Reshaping a minibinder for replication protein A

The starting design is an 81-residue minibinder that rests two of its helices against the strands and loops of replication protein A, a single-stranded DNA-binding protein, here from Methanococcus maripaludis.

Target sequence: MNYKISELMPNLSGTINAEVVAAYPKKEFSRKDGTKGQLKSLFLKDDTGSIRGTLWNELADFEVKKGDIAEVSGYVKQGYSGLEISVDNIGIIEKSLEHHHHHH

Starting binder: SKEEILEKIEKIVDFDDVEEAKKVVQELLDYFEEEKGFEEGSEEFVDIDFFRQFLEYGEDEEDLKEGFKEAKKFLLYLLNQ

A model of the two together, with the target as the first chain:
């Protein structure tokens, strides 16, 4: 089901359409059992609000950049600084530079 | 001291100097990471990494103001653990 960010609640699974305000470099880490993990953090915004998103493991290799409009699906949880979405699926709807022309 | 740290946390959203605010947040993140030690992959690890990257790559004034509000909430959580 598609939601606006302001409609999200803890423990909800859903889909949003959002602008990528930030897409940070991939971070690798080691778990207690010695296996490796990785993540990439996103900051997402629509006309109703903003939310952090996390691309875990294989999804952290997904190419996404600031200004993209993305369709993001995942699980919403209550984080320490606000709601967060743990991303299950992501796709790019619009590339930023072709639709938001500005100087540079 | 806890009172001194709380005062620093409270001031990060009232900054006149963005670079000073970033420095204060970085110092606080370093302090808590050293003080508590967080398991890699934990929620605290992820949040510390997120805010470190926010400080390094954040440039837009409106995004920075919002990010500092979020950082304050996280740092207050860490302080009260």

All structures here are computer models, and every effect on binding is predicted from them rather than measured.

Helix 3 makes most of the contact. Its Phe45 lies against the target's Lys27 and Phe29, its Phe50 meets the target's Tyr24, Ser41 and Arg52, and its acidic residues pair with positive charges opposite. Helix 4 helps it enclose the target's Tyr80. Each mutant is built from and compared with the best design so far, the template, and swaps always refer to binder residues.

The first mutant is V46T, in helix 3, where valine rests on the target's Leu39. Binding is predicted to deteriorate sharply, and the model cannot place the binder reliably. Threonine is almost the same shape as valine but trades a methyl for a hydroxyl, so the likely problem is a polar group pressed against a greasy leucine.

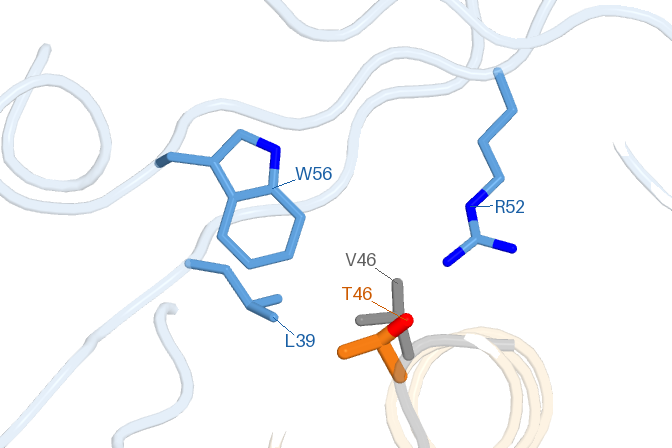
V46T beside the target's Leu39, Arg52 and Trp56, with the old side chain gray, the new one orange and target residues blue. Throughout, dashed lines are the polar contacts of just the one model drawn; the text goes by what most predictions agree on, which may be fewer bonds.

Next come E43I, D47H and Y57M together, all in helix 3. Glu43 forms a salt bridge with the target's Lys77 and a hydrogen bond with its Tyr80, Asp47 pairs with target Arg52, and Tyr57 leans on target Tyr24. The combination is a large predicted loss for binding, and no dependable pose emerges. Removing two salt bridges at once could be responsible, but no single swap can be blamed.

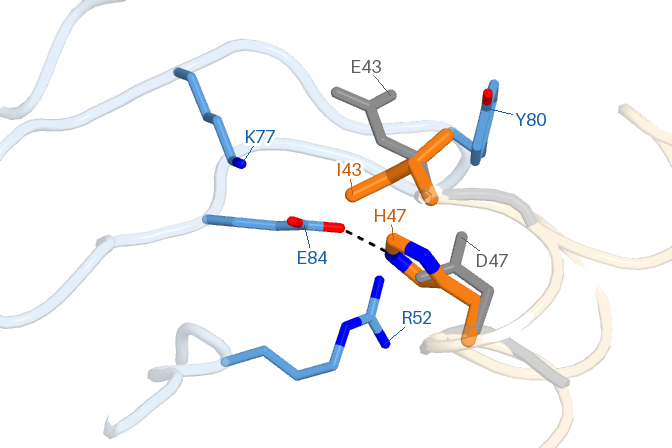
D47H and E43I with the target's Arg52, Lys77, Tyr80 and Glu84.

D49P replaces a helix 3 aspartate that lies against the target's Lys27 and pairs with its charge. The modelled grip loosens drastically, leaving the binder's position uncertain. Proline has neither the charge nor the backbone NH that a helix uses for hydrogen bonding, so it probably distorts the main binding helix too.

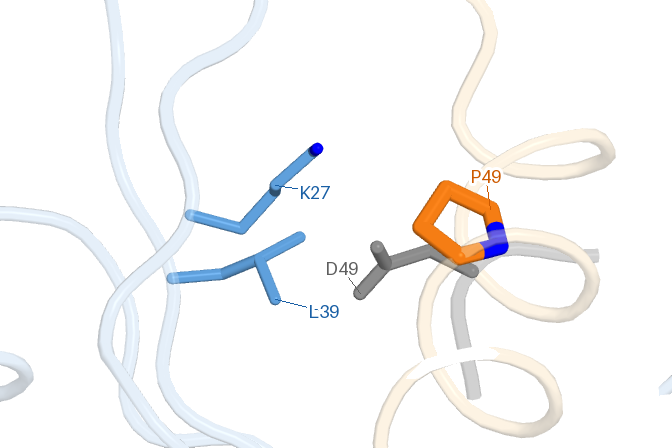
D49P near the target's Lys27 and Leu39.

One turn along, Q53F changes a glutamine that touches the target's Tyr24. Against the template, the computed outcome is a heavy loss, with no trustworthy arrangement to inspect. Pairing two aromatic rings sounds attractive, but a bulky, rigid phenylalanine may not fit beside this target loop.

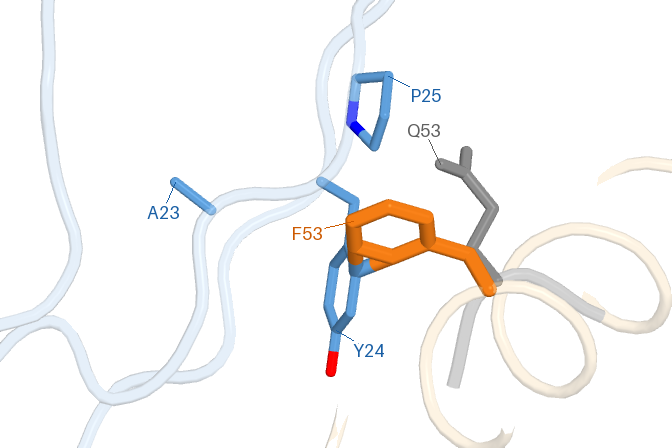
Q53F alongside the target's Ala23, Tyr24 and Pro25.

Another mutant combines D47Q with E70I and Y77M in helix 4. Asp47 pairs with target Arg52, Glu70 grazes target Phe43, Arg52 and Ser81, and Tyr77 lies against and hydrogen-bonds to target Tyr80. With these swaps, the binder is expected to hold more loosely, and its placement is unresolved. Losing both the salt bridge and the tyrosine's contacts is a plausible cause, though the effects cannot be separated.

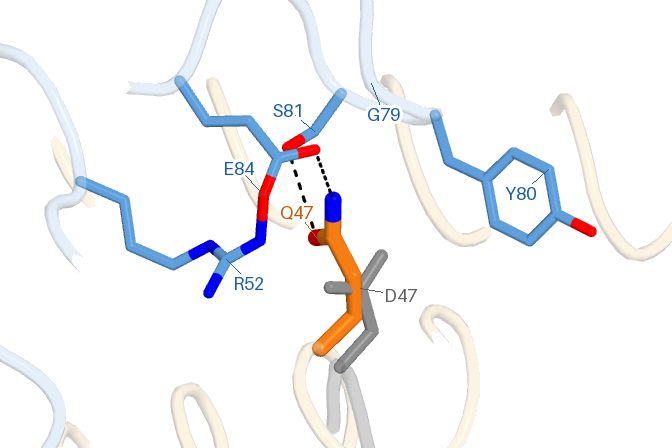
D47Q among the target's Arg52, Tyr80, Ser81 and Glu84.

F54M alters a helix 3 phenylalanine that only brushes the target's Tyr24. The swap pushes predicted binding upward, and this mutant becomes the template. Methionine makes equally faint contact with that tyrosine, so the contacts do not explain the gain.

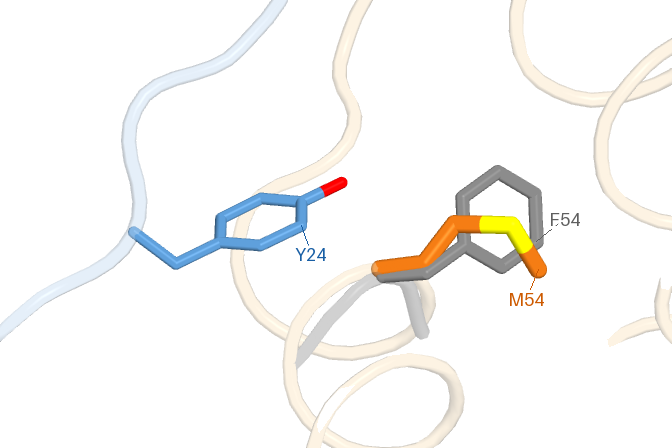
F54M next to the target's Tyr24.

D47V exchanges the aspartate that pairs with the target's Arg52 but also sits near its like-charged Glu84. Binding probably deteriorates, according to the model. Valine scarcely reaches target Arg52 and Tyr80, and the binder's Phe45 loses touch with target Lys27. This short, branched side chain seems to give up the salt bridge while offering little packing in return.

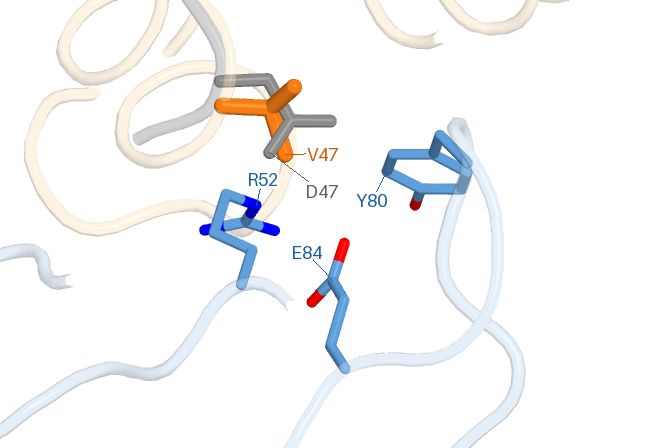
D47V with the target's Arg52, Tyr80 and Glu84.

Q53K returns to the glutamine resting on the target's Tyr24. It is a large gain for predicted binding and joins Met54 in the template. Lysine keeps the tyrosine contact, extends to target Pro25 and hydrogen-bonds to that proline's backbone. Its slender chain can apparently follow the loop and deliver an amine to a carbonyl, which phenylalanine cannot do. The gain comes even though the binder's Val46 leaves target Leu39 and its Asp49 loses the salt bridge to target Lys27.

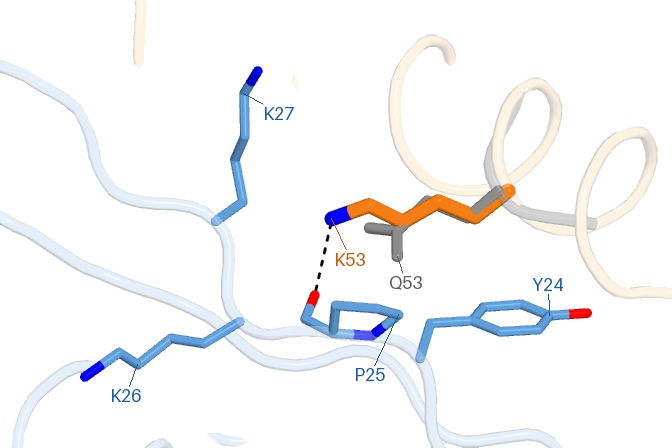
Q53K beside the target's Tyr24, Pro25, Lys26 and Lys27.

F45Y, Y57I and D63E arrive together. In the template, Phe45 covers target Lys27 and Phe29, Tyr57 covers target Tyr24 and Pro25, and Asp63 in helix 4 touches target Val21. The computed grip loosens greatly. Tyr45 keeps the same partners and Glu63 adds target Phe43 and a hydrogen bond to target Tyr24, but Ile57 retains only the proline. Losing the ring at position 57 or adding a hydroxyl at 45 might be costly. Whatever the cause, new contacts do not guarantee a better design.

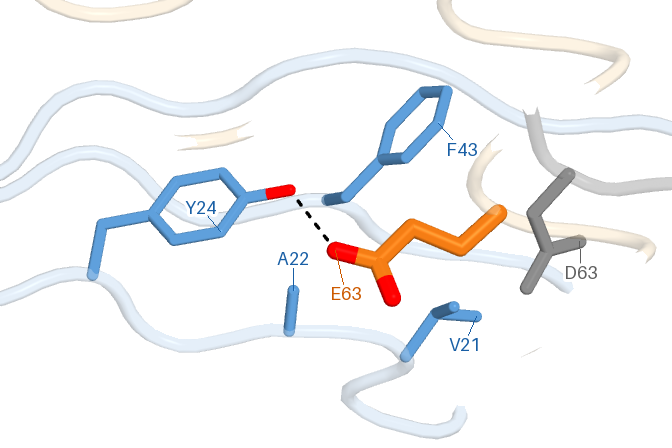
D63E near the target's Val21, Ala22, Tyr24 and Phe43.

The next mutant carries E39H, F50L and K53H. Glu39, in a binder loop, touches target Lys32, Phe50 sits among target Tyr24, Ser41 and Arg52, and Lys53 holds the backbone of target Pro25. Relative to the template, the predicted result is a severe loss, and the model finds no convincing way to seat the binder. Leucine may underfill the phenylalanine's space and histidine may fall short of the backbone, but neither is tested alone.

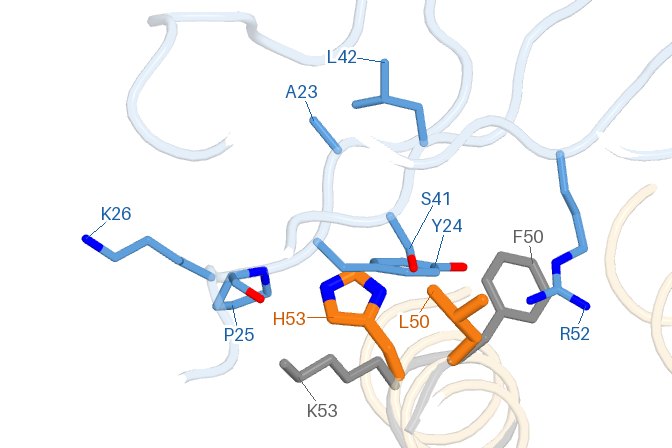
F50L and K53H, laid onto the earlier design's pose, with target residues including Tyr24, Pro25, Ser41 and Arg52.

D47L again replaces the aspartate paired with the target's Arg52. With leucine in place, the binder is expected to bind about as before, and the template stays. Leu47 lies against target Arg52, Tyr80 and Ser81, while a hydrogen bond to that tyrosine is lost from the binder's Glu44 and one to its backbone is gained by Glu43. Leucine reaches farther than valine, and its packing seems enough to repay the missing salt bridge.

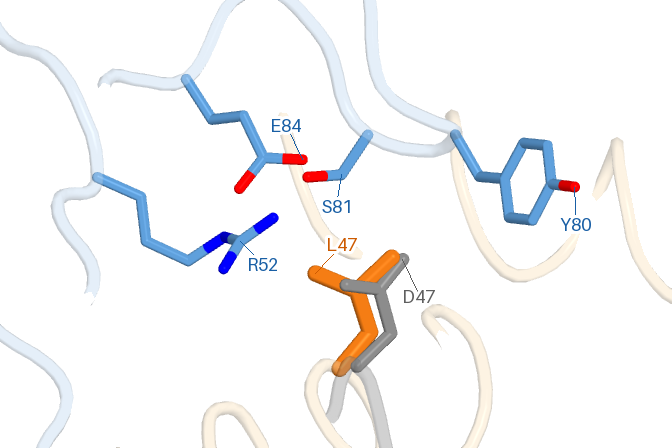
D47L among the target's Arg52, Tyr80, Ser81 and Glu84.

F15I changes a loop residue that has no lasting contact with the target. It moves predicted binding essentially nowhere and is not kept. Isoleucine makes no regular contact either, which likely accounts for the indifference.

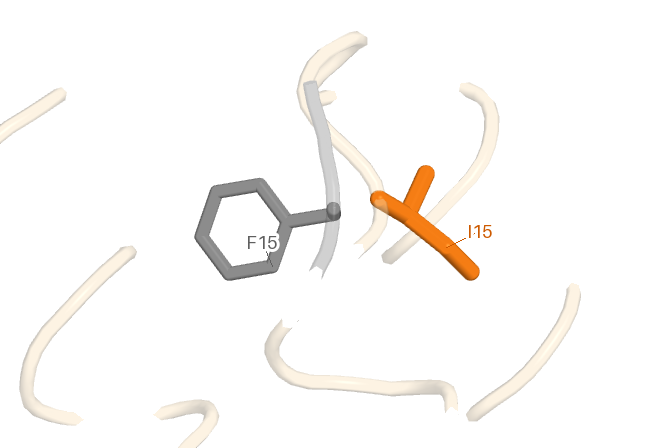
F15I, with no target residue close enough to draw.

E43K, D47E and M54F are then combined. Glu43 pairs with target Lys77, Asp47 pairs with target Arg52, and Met54 now rests on target Tyr24. Modelled binding deteriorates steeply. Glu47 preserves its salt bridge and Phe54 still meets the tyrosine, but Lys43 loses its charge pairing, and the binder's Tyr77 drops its hydrogen bond to target Tyr80. Reversing a charge and undoing an earlier gain may both contribute.

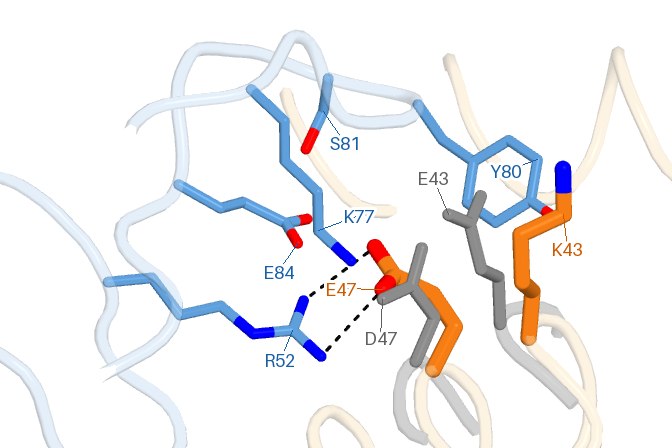
D47E and E43K with the target's Arg52, Lys77, Tyr80 and Glu84.

F45W enlarges the ring lying on the target's Lys27 and Phe29. The predicted grip neither tightens nor loosens appreciably, so the template is unchanged. Tryptophan keeps both partners. Meanwhile the binder's Val46 shifts from target Trp56 back to Leu39, and its Lys53 loses the backbone hydrogen bond. There appears to be room for the larger ring, with small gains and losses perhaps cancelling.

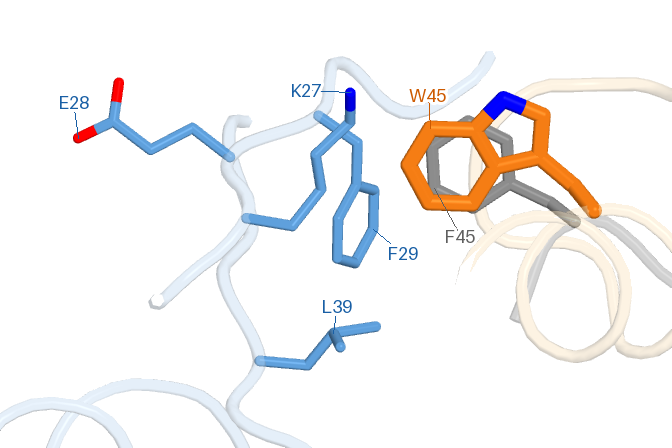
F45W against the target's Lys27, Glu28, Phe29 and Leu39.

Another mutant joins F45W and D47L with E66I. Phe45 touches target Lys27 and Phe29, Asp47 pairs with target Arg52, and Glu66 in helix 4 has no consistent partner. The computed outcome is a gain over the template, and all three swaps are carried forward. Trp45 and Leu47 touch the same residues as in their single mutants, Ile66 settles on target Phe43, and the binder's Asp49 recovers its salt bridge to target Lys27. Because the first two swaps are neutral separately, the new hydrophobic contact is an appealing explanation, but E66I is never tested alone and the swaps may cooperate.

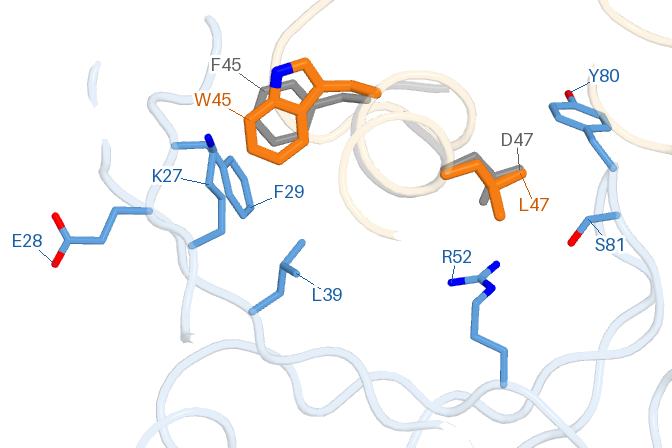
F45W and D47L with the target's Lys27, Phe29, Arg52, Tyr80 and Ser81.

E44I, D63V and E70M make three acidic positions hydrophobic. Glu44 touches target Tyr80, Asp63 touches target Val21 and now pairs with target Lys45, and Glu70 skims target Phe43, Ser50 and Ser81. With these swaps, the binder is predicted to hold much as before, and the template stands. Ile44 keeps the tyrosine contact, Val63 and Met70 both reach target Phe43, and the binder's Glu62 takes over the salt bridge. The added packing may only offset losses such as the hydrogen bond from the binder's Glu43 to the backbone of target Tyr80.

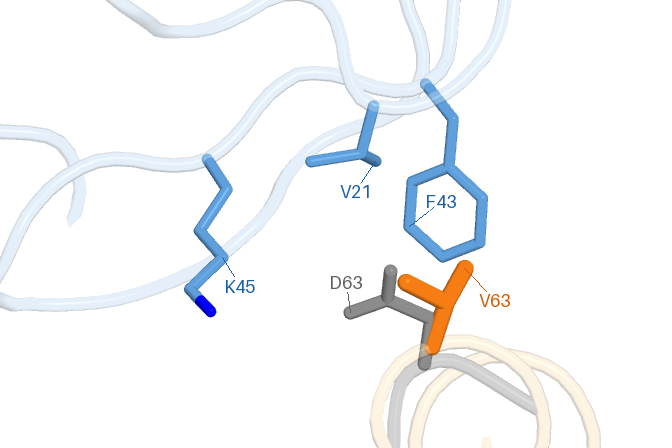
D63V beside the target's Val21, Phe43 and Lys45.

The best design overall carries F45W, D47L, Q53K, F54M and E66I. Its interface is modelled with confidence, and it is predicted to bind far better than the starting design.

Final binder: SKEEILEKIEKIVDFDDVEEAKKVVQELLDYFEEEKGFEEGSEEWVLIDFFRKMLEYGEDEEDLKIGFKEAKKFLLYLLNQ

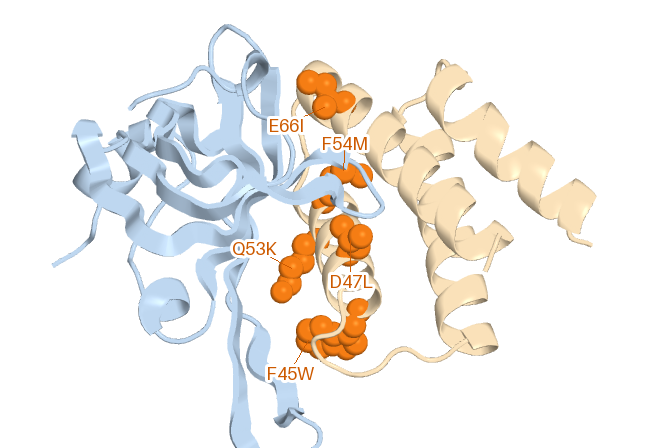
The whole final complex, with the target pale blue, the binder pale orange and the side chains that differ from the start shown as orange spheres.

For this target, the predictions favor an unbroken helix 3 with a nonpolar center: phenylalanine or tryptophan at 45 against target Lys27 and Phe29, valine at 46, and probably phenylalanine at 50. Position 47 can meet target Arg52 with either aspartate's charge or leucine's packing. Beside target Tyr24 and Pro25, the clearest preference is for lysine at 53, which reaches the backbone, and methionine is favored at 54. The best design also keeps Glu43 and Asp49 opposite target Lys77 and Lys27, lays Tyr57 and Tyr77 on target Tyr24 and Tyr80, and sets Ile66 on target Phe43, although further hydrophobic swaps around that ring bring no evident gain.

The predictions argue against threonine at 46, valine at 47, proline at 49 and phenylalanine at 53. Less certainly, since the evidence comes from combined swaps, they also discourage removing the acid at 43 or the aromatic rings at 50, 57 and 77.